Q: A tryptophan sits on a loop at the binding site, close to a proline and several arginines. What protein is this?

A: The target is a pyridoxamine 5'-phosphate oxidase N-terminal domain-containing protein from Ilumatobacter, paired here with a 93-residue minibinder. All the structures and effects we discuss are computed, with the interface assessed in models and nothing measured.

Q: The target sequence is: MKLPEAYFDLLDAPVNGLLATVMSSGAPQVSPVWFLRDGDEILVSSVGGRLRERHVSANPSVAFTVVDPRNLMRYIEIRGTMTVTADPTASTRDAVCRKHGFEDGTAFDKPGTPRITLRLTPTFVVEH

The starting binder, our first lead, is: GRVDLENLTPEEAVEIAKRLLREAGDPSAAKVNEGTPYVVTINEVGGRKIASIMDLSTPNAIAILFDENGEPVRAAIAPAQVFDDKAEELARS

In silico complex, binder last:
């Protein structure tokens, strides 16, 4: 599914996103993420072995929202299927960090921190 | 004091976080913005309750750990890029 070009300014900006995942109990959980738009998909770099990876692996149904910090009435909601892939070179982390102005992708990681890529393939989009 | 997590406002959450950071002697208390919009959600991490506070104006997020009685125990501030790791680290403390 294509993402609306009218929202690329927001999706390409160094702002936080809100990622909603489903816990093992079936309840939703929402957490803040840095993210990267890759064409019509959204990438999130997560630390491997954490709860977010476990929740997505068990239930790939997610929602992702970015709110315009200059106009809180403007936001985009992207629903879809999220997959987990290995990122042994931490390339997604590095690209997301560069988006936020950090050339050193390890700036916030402890040595040896494993990274995985979460990829959202959209199935439904709500524009506000 | 004990906090009603179902009715925790962003303003109340930010005040609690600043207090906890200052009491811990954590210089990152100065990184907590004032007068900016925040979004607060309550999550469960490792069986513990954590308030997740996202600053809509900066790339940072704040976590507050609560004990079984609803008392705020500890806070951390970090870029959202490492929030999941920080939240789990906080829950283990």

Every mutation is in the binder. Is the Gln81Glu, Phe83Asp mutant worth pursuing for binding?

A: No, it is predicted to bind far worse. Originally, loop residue Gln81 rests against target Trp34 and Cys97, and helical Phe83 covers target Pro32. The mutant cannot be placed reliably. Putting a charge against the nonpolar proline ring is a plausible cause.

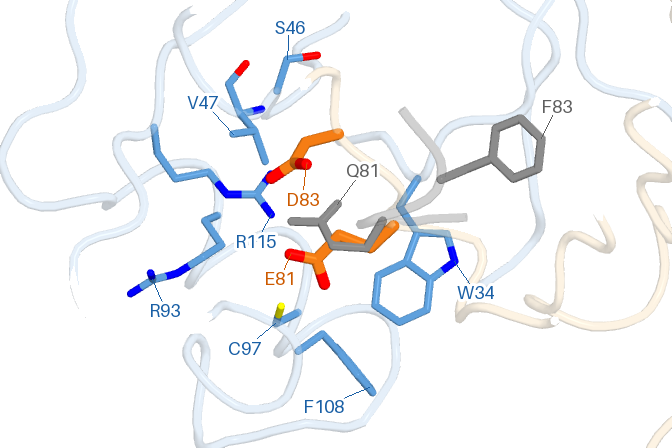
Gln81Glu and Phe83Asp overlaid on the earlier pose near target Trp34 and Phe108, with old side chains gray, new ones orange and target residues blue. Here and below, any dashes link polar atoms that lie close in one sampled model; the text goes by what most predictions agree on, which may be fewer bonds.

Q: If we make Pro59Gly with Gln81Glu, do we lose affinity?

A: No, we gain predicted affinity, and this becomes the current lead. In the loop, Gly59 gives up proline's packing on target Trp34 but keeps the backbone hydrogen bond to it. Glu81 still touches Trp34 and trades target Cys97 for a salt bridge with target Arg115. That charge pairing may help, and it shifts suspicion for the previous loss toward Phe83Asp.

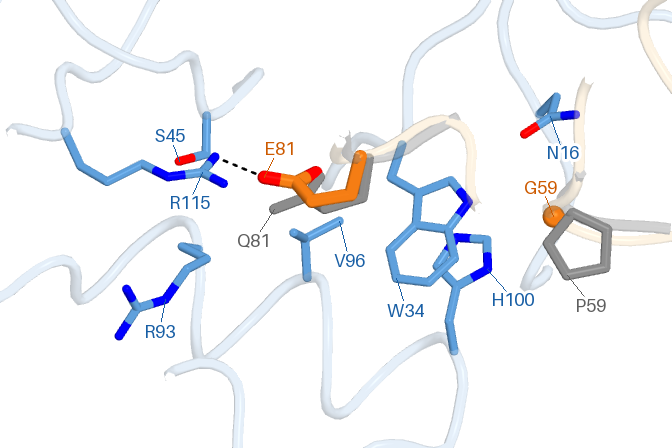
Pro59Gly and Gln81Glu with target Trp34 and Arg115.

Q: Is binding gained or reduced with Gly46Leu, Ser57Gly and Thr58Ser?

A: Gained, in the prediction, so all three loop mutations join the current lead. Position 46 has no lasting contact before or after, Gly57 only grazes target Pro69, and Ser58 keeps threonine's backbone hydrogen bond to target Asn16. These contacts don't explain the gain.

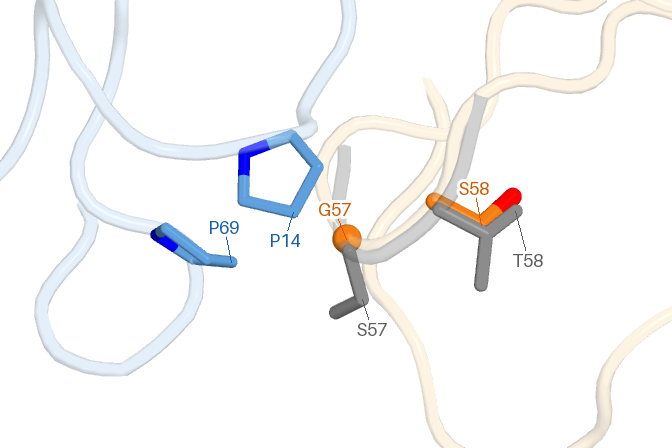
Ser57Gly and Thr58Ser with target Pro14 and Pro69.

Q: Are Asp55Glu, Pro79Glu and Asp84Thr together likely to harm binding?

A: Yes, the model suggests severe harm and finds no dependable arrangement. In the current lead, the backbone of strand residue Asp55 bonds to target Asn16, loop residue Pro79 lies against target Trp34 and Phe108, and helical Asp84 pairs with target Arg52. Glutamate probably suits those aromatic rings poorly, and threonine cannot form a salt bridge.

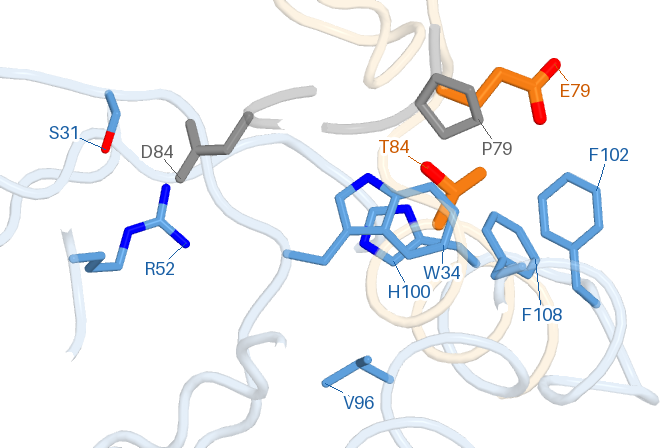
Pro79Glu and Asp84Thr overlaid near target Trp34, Arg52 and Phe108.

Q: Tell me if Asp84Ser with Asp85Glu compromises binding.

A: Yes, predicted binding is badly compromised, and the docking becomes uncertain. These neighbouring aspartates form salt bridges with target Arg52 and Arg50, respectively. Serine removes one charge and glutamate extends the other's reach, either of which could upset the pairing.

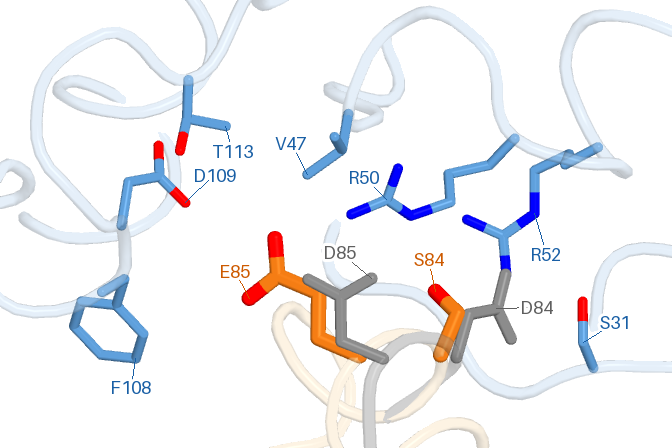
Asp84Ser and Asp85Glu overlaid near target Arg50 and Arg52.

Q: Is the Ser58Tyr, Pro79Val mutant worth pursuing?

A: No, it is expected to bind far worse, with no trustworthy placement. Tyrosine may crowd the loop where Ser58's backbone meets target Asn16. Valine stays nonpolar but lacks the ring that Pro79 sets against target Trp34 and Phe108.

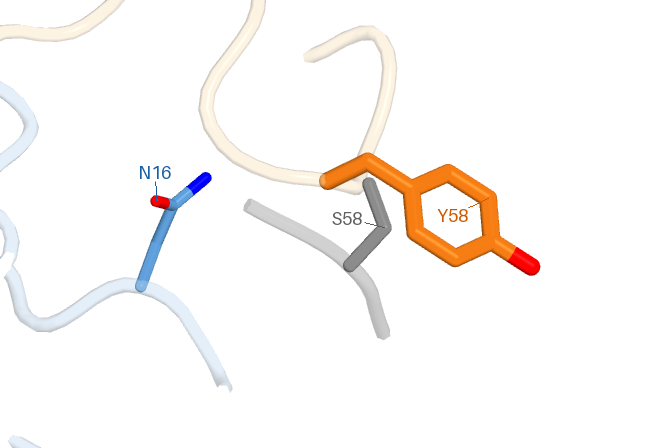
Ser58Tyr overlaid near target Asn16.

Q: If we make Gly59Leu, Pro79Lys and Asp84Asn, do we lose affinity?

A: Yes, predicted affinity falls sharply, and the binder docks differently. Leu59 loses the backbone bond to target Trp34 and just brushes target Pro32. Lys79 leaves the aromatic pair and skims target Ser31 and Pro32. Neutral Asn84 has no stable partner in place of target Arg52.

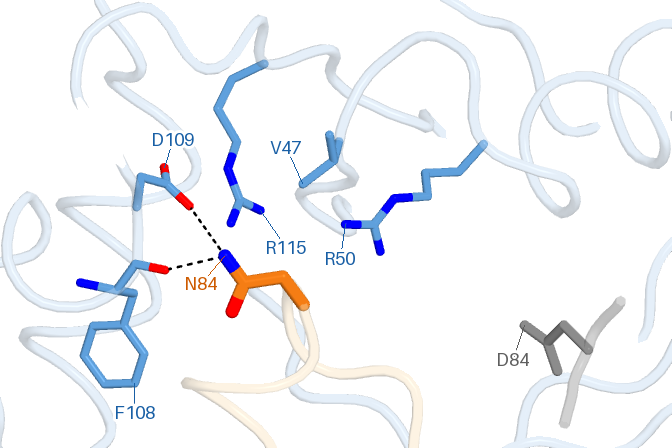
Asp84Asn near target Arg50 and Phe108, with the old binder overlaid on the new pose.

Q: Is binding gained or reduced with Ser58Tyr and Asp85Tyr?

A: Greatly reduced in the model, which cannot settle on a complex. Tyrosine again adds bulk beside target Asn16, while Tyr85 lacks the charge that pairs with target Arg50. Both Tyr58 mutants fare poorly, though neither tests it alone.

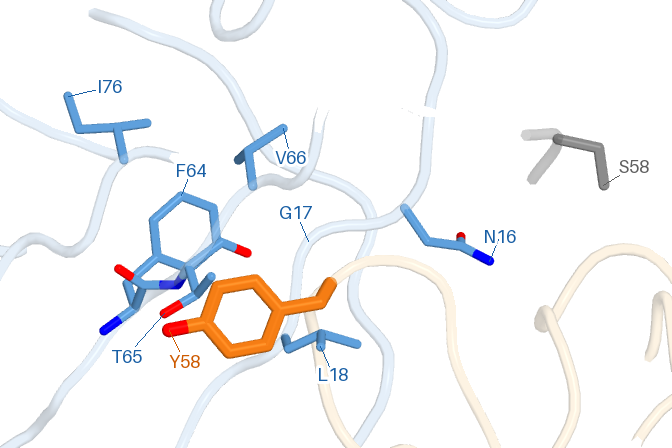
Ser58Tyr overlaid near target Asn16 and Leu18.

Q: Is Asp55Arg with Ala80Arg likely to be harmful?

A: Yes, likely very harmful, and the predicted placement is unreliable. Small Ala80, in a loop, nestles against target Pro32 and Val33, where arginine probably has little room. Reversing the charge at 55 might also disturb the backbone bond to target Asn16.

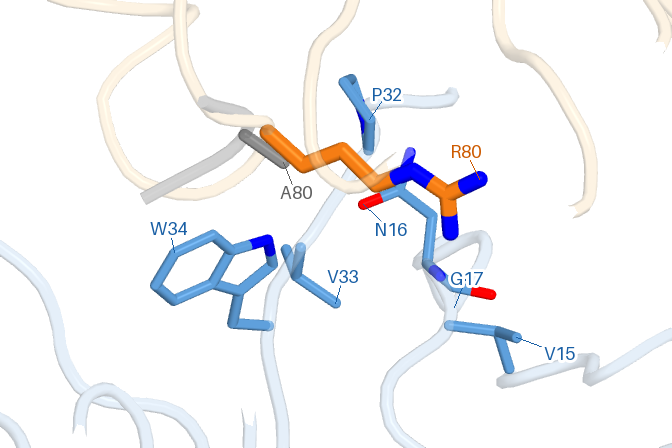
Ala80Arg overlaid near target Pro32, Val33 and Trp34.

Q: Tell me if Asp55Arg with Gly59Tyr compromises binding.

A: Yes, computed binding drops steeply, without a credible docking. Asp55 and Gly59 bond through their backbones to target Asn16 and Trp34, respectively. Larger side chains could distort that stretch or hold it away from the target.

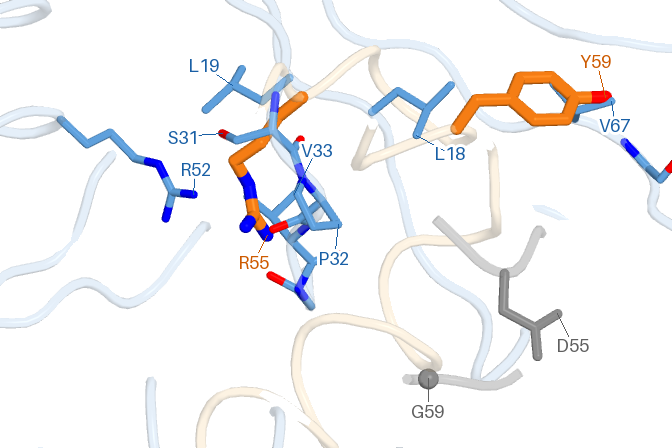
Asp55Arg and Gly59Tyr overlaid near target Leu18, Pro32 and Trp34.

Q: Is the Gly59Leu, Phe83Val, Glu88Ala mutant worth pursuing?

A: No, it is predicted to bind far worse, and its position is unresolved. Leucine adds bulk where Gly59 bonds to target Trp34, and valine offers target Pro32 less surface than phenylalanine. Helical Glu88 only brushes target Arg50 in the current lead, making it a less obvious suspect.

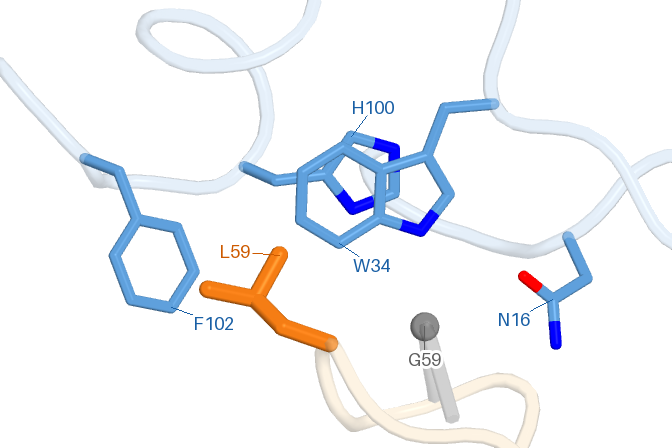
Gly59Leu overlaid near target Asn16 and Trp34.

Q: If we make Asp55Glu, Glu81Ser and Phe83Met, do we lose affinity?

A: Yes, modelled affinity falls a long way, and no convincing complex emerges. Serine cannot replace Glu81's salt bridge to target Arg115, and methionine lacks Phe83's flat face for target Pro32. Lengthening Asp55, by target Asn16, may contribute too.

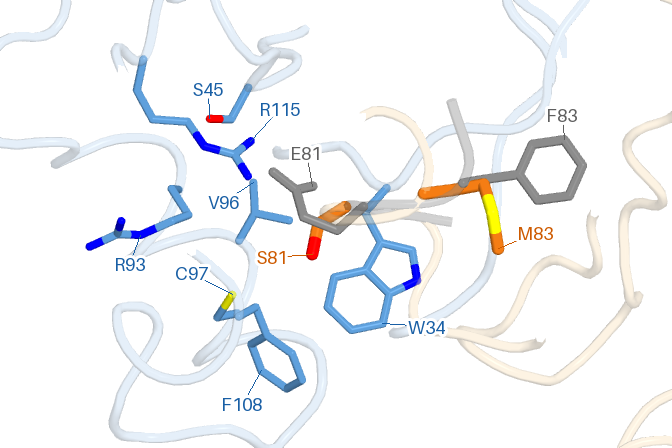
Glu81Ser and Phe83Met with target Trp34, Phe108 and Arg115.

Q: Is binding gained or reduced with Asp55Asn, Ser58Gly and Asp84Leu?

A: Much reduced, by prediction, with the binder's location in doubt. Asparagine and glycine could in principle keep the backbone bonds to target Asn16, but leucine cannot pair with target Arg52. Every mutant that removes Asp84's charge suffers, always alongside other mutations.

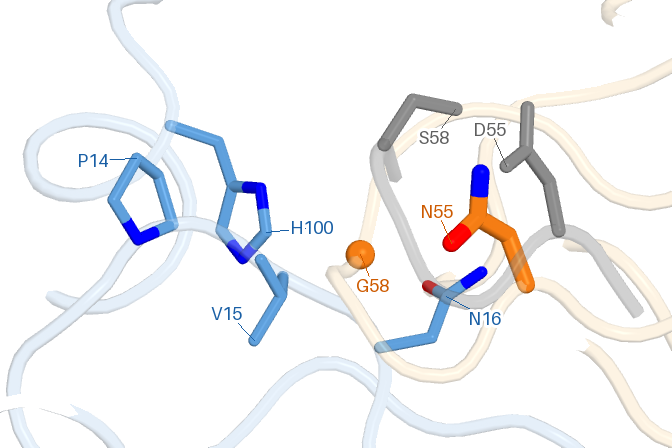
Asp55Asn and Ser58Gly overlaid near target Val15 and Asn16.

Q: Are Met54Ile, Gly57Ala and Ala61Lys likely to be harmful?

A: Yes, heavy harm is expected, and the model cannot seat the binder firmly. From the binder's strands, Met54 spans target Leu18, Ser31 and Pro32, and Ala61 also meets Pro32. Branched isoleucine and long, charged lysine may fit this patch poorly. Gly57 makes only glancing contact with target Pro69.

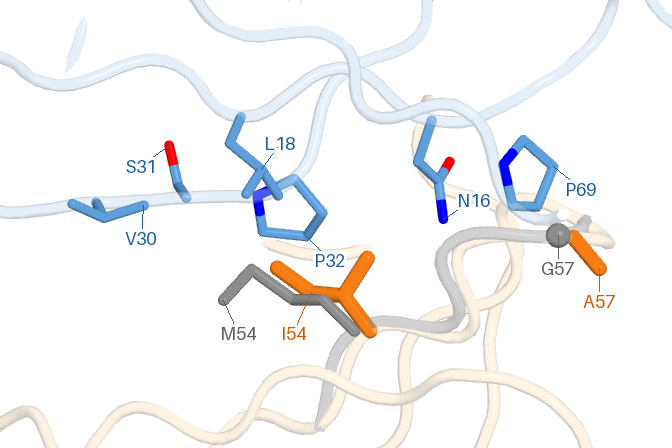
Met54Ile and Gly57Ala overlaid near target Leu18, Pro32 and Pro69.

Q: Tell me if Glu15Arg with Gly35Asn compromises binding.

A: It doesn't; it strengthens predicted binding, and this becomes the current lead. Neither helix position 15 nor loop position 35 touches the target consistently, before or after. Binder Met54 gains a contact with target Val30, but any effect is indirect and its cause unclear.

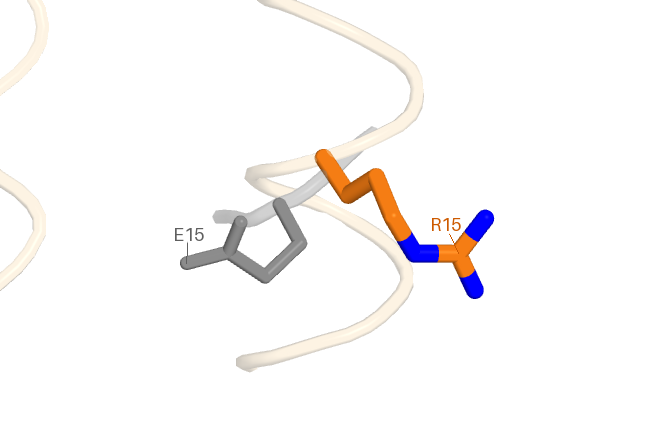
Glu15Arg, with no target residue near enough to draw.

Q: Is the Asn33Asp, Gly59Pro mutant worth pursuing?

A: No, its computed binding is far worse. Loop position 33 stays clear of the target. In the current lead, Gly59's backbone bonds to target Asn16; proline bonds to and rests on target Trp34 instead. Binder Thr41 picks up target Val30 while Met54 loses it, suggesting a shifted fit.

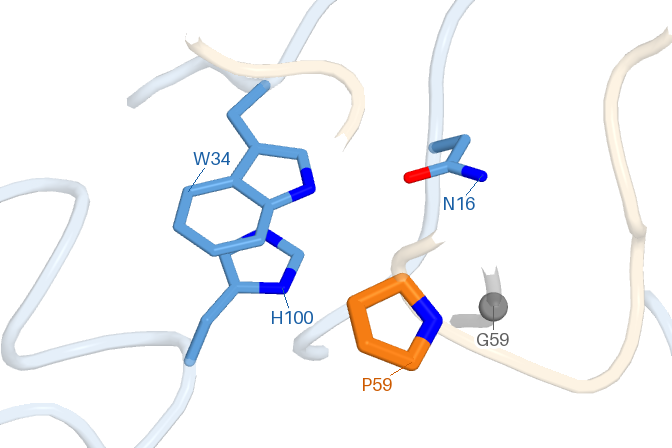
Gly59Pro with target Asn16 and Trp34.

Q: If we make Glu11Ala with Gly59Pro, do we lose affinity?

A: Yes, predicted affinity falls, though less steeply. Helix position 11 has no regular target partner either way, and Pro59 again swaps target Asn16 for Trp34. Two losses with different accompanying mutations point toward proline, perhaps because it restricts the loop and lacks a backbone NH.

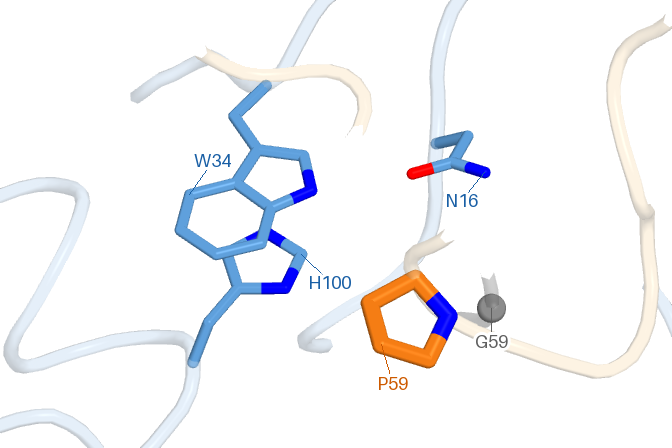
Gly59Pro beside target Asn16, Trp34 and His100.

Q: Is binding gained or reduced with Leu56Phe and Ala80Val?

A: Substantially reduced in the prediction, despite added contacts. Loop residue Leu56 touches target Val67; phenylalanine also reaches target Pro69 and Leu72 and bonds backbone to backbone with target Asn16. Val80 keeps alanine's contacts with target Pro32, Val33 and Trp34. However, binder Met54 leaves target Val30 and Ser31 for Asn16, so the extra bulk may displace neighbouring packing.

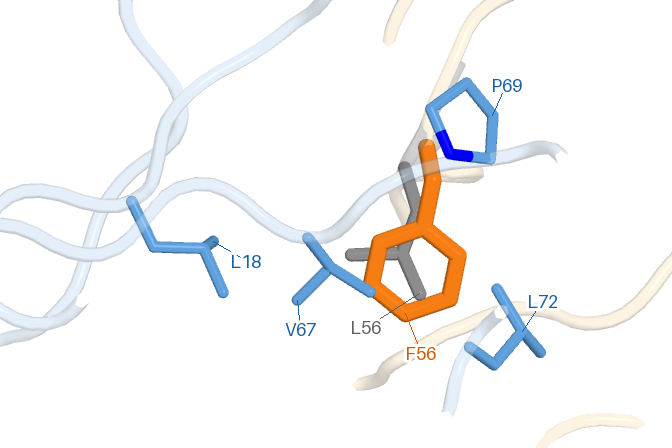
Leu56Phe with target Val67, Pro69 and Leu72.

Q: Is Pro37Gln with Glu88Met likely to be harmful?

A: Yes, likely very harmful, with no secure placement predicted. Strand residue Pro37 lies against target Leu72, a nonpolar partner that may suit glutamine less. Glu88 by now rests on target Arg50 and Leu51 and hydrogen-bonds to Leu51's backbone, which methionine would do poorly.

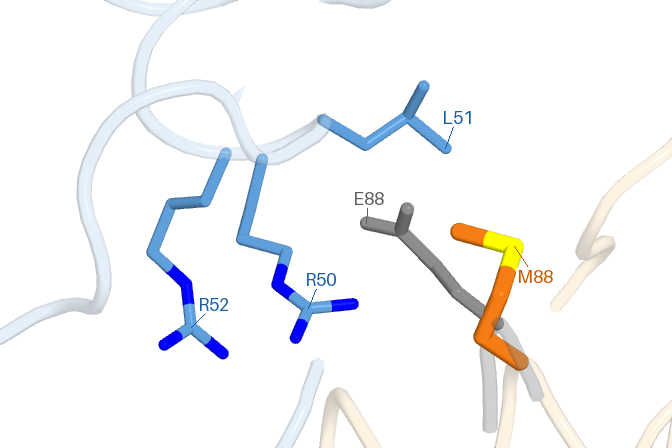
Glu88Met overlaid near target Arg50, Leu51 and Arg52.

Q: Which design comes out best overall?

A: The one carrying Glu15Arg, Gly35Asn, Gly46Leu, Ser57Gly, Thr58Ser, Pro59Gly and Gln81Glu. It is predicted to bind far better than the start, with a confidently modelled interface in which Leu46 now meets target Leu51.

Its sequence is: GRVDLENLTPEEAVRIAKRLLREAGDPSAAKVNENTPYVVTINEVLGRKIASIMDLGSGNAIAILFDENGEPVRAAIAPAEVFDDKAEELARS

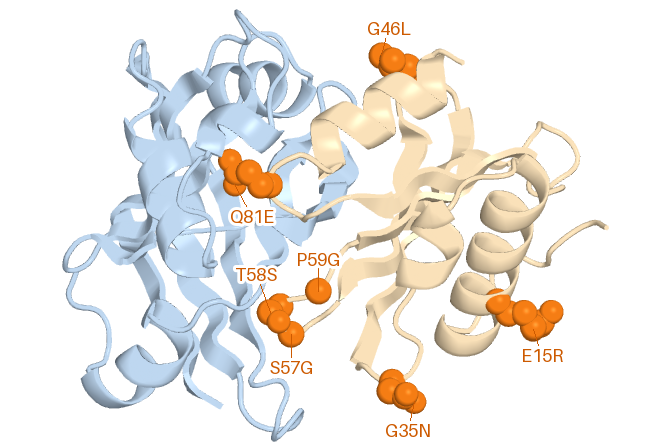
The final complex, with the target pale blue, the binder pale orange and side chains that differ from the start as orange spheres.

Q: What does this target want from a binder?

A: The predictions favor a close nonpolar fit around target Pro32, Trp34 and Phe108. The binder supplies it with flexible Met54, small Ala61 and Ala80, the rings of Pro79 and Phe83, and Val82, while Pro37 and Leu56 cover target Leu72 and Val67.

They also favor acidic binder residues facing the target's arginines: Glu81 with Arg115, Asp84 with Arg52, and Asp85 with Arg50, plus Glu88 at the backbone of target Leu51. Near target Asn16, they favor Asp55 followed by a loop with small residues at 57 to 59, bonding through the backbone.

They disfavor bulk in that loop or at 80, proline at 59, new charges against the nonpolar patch, and removal of those acids. Since every mutant combines mutations, these preferences for individual positions remain inferences.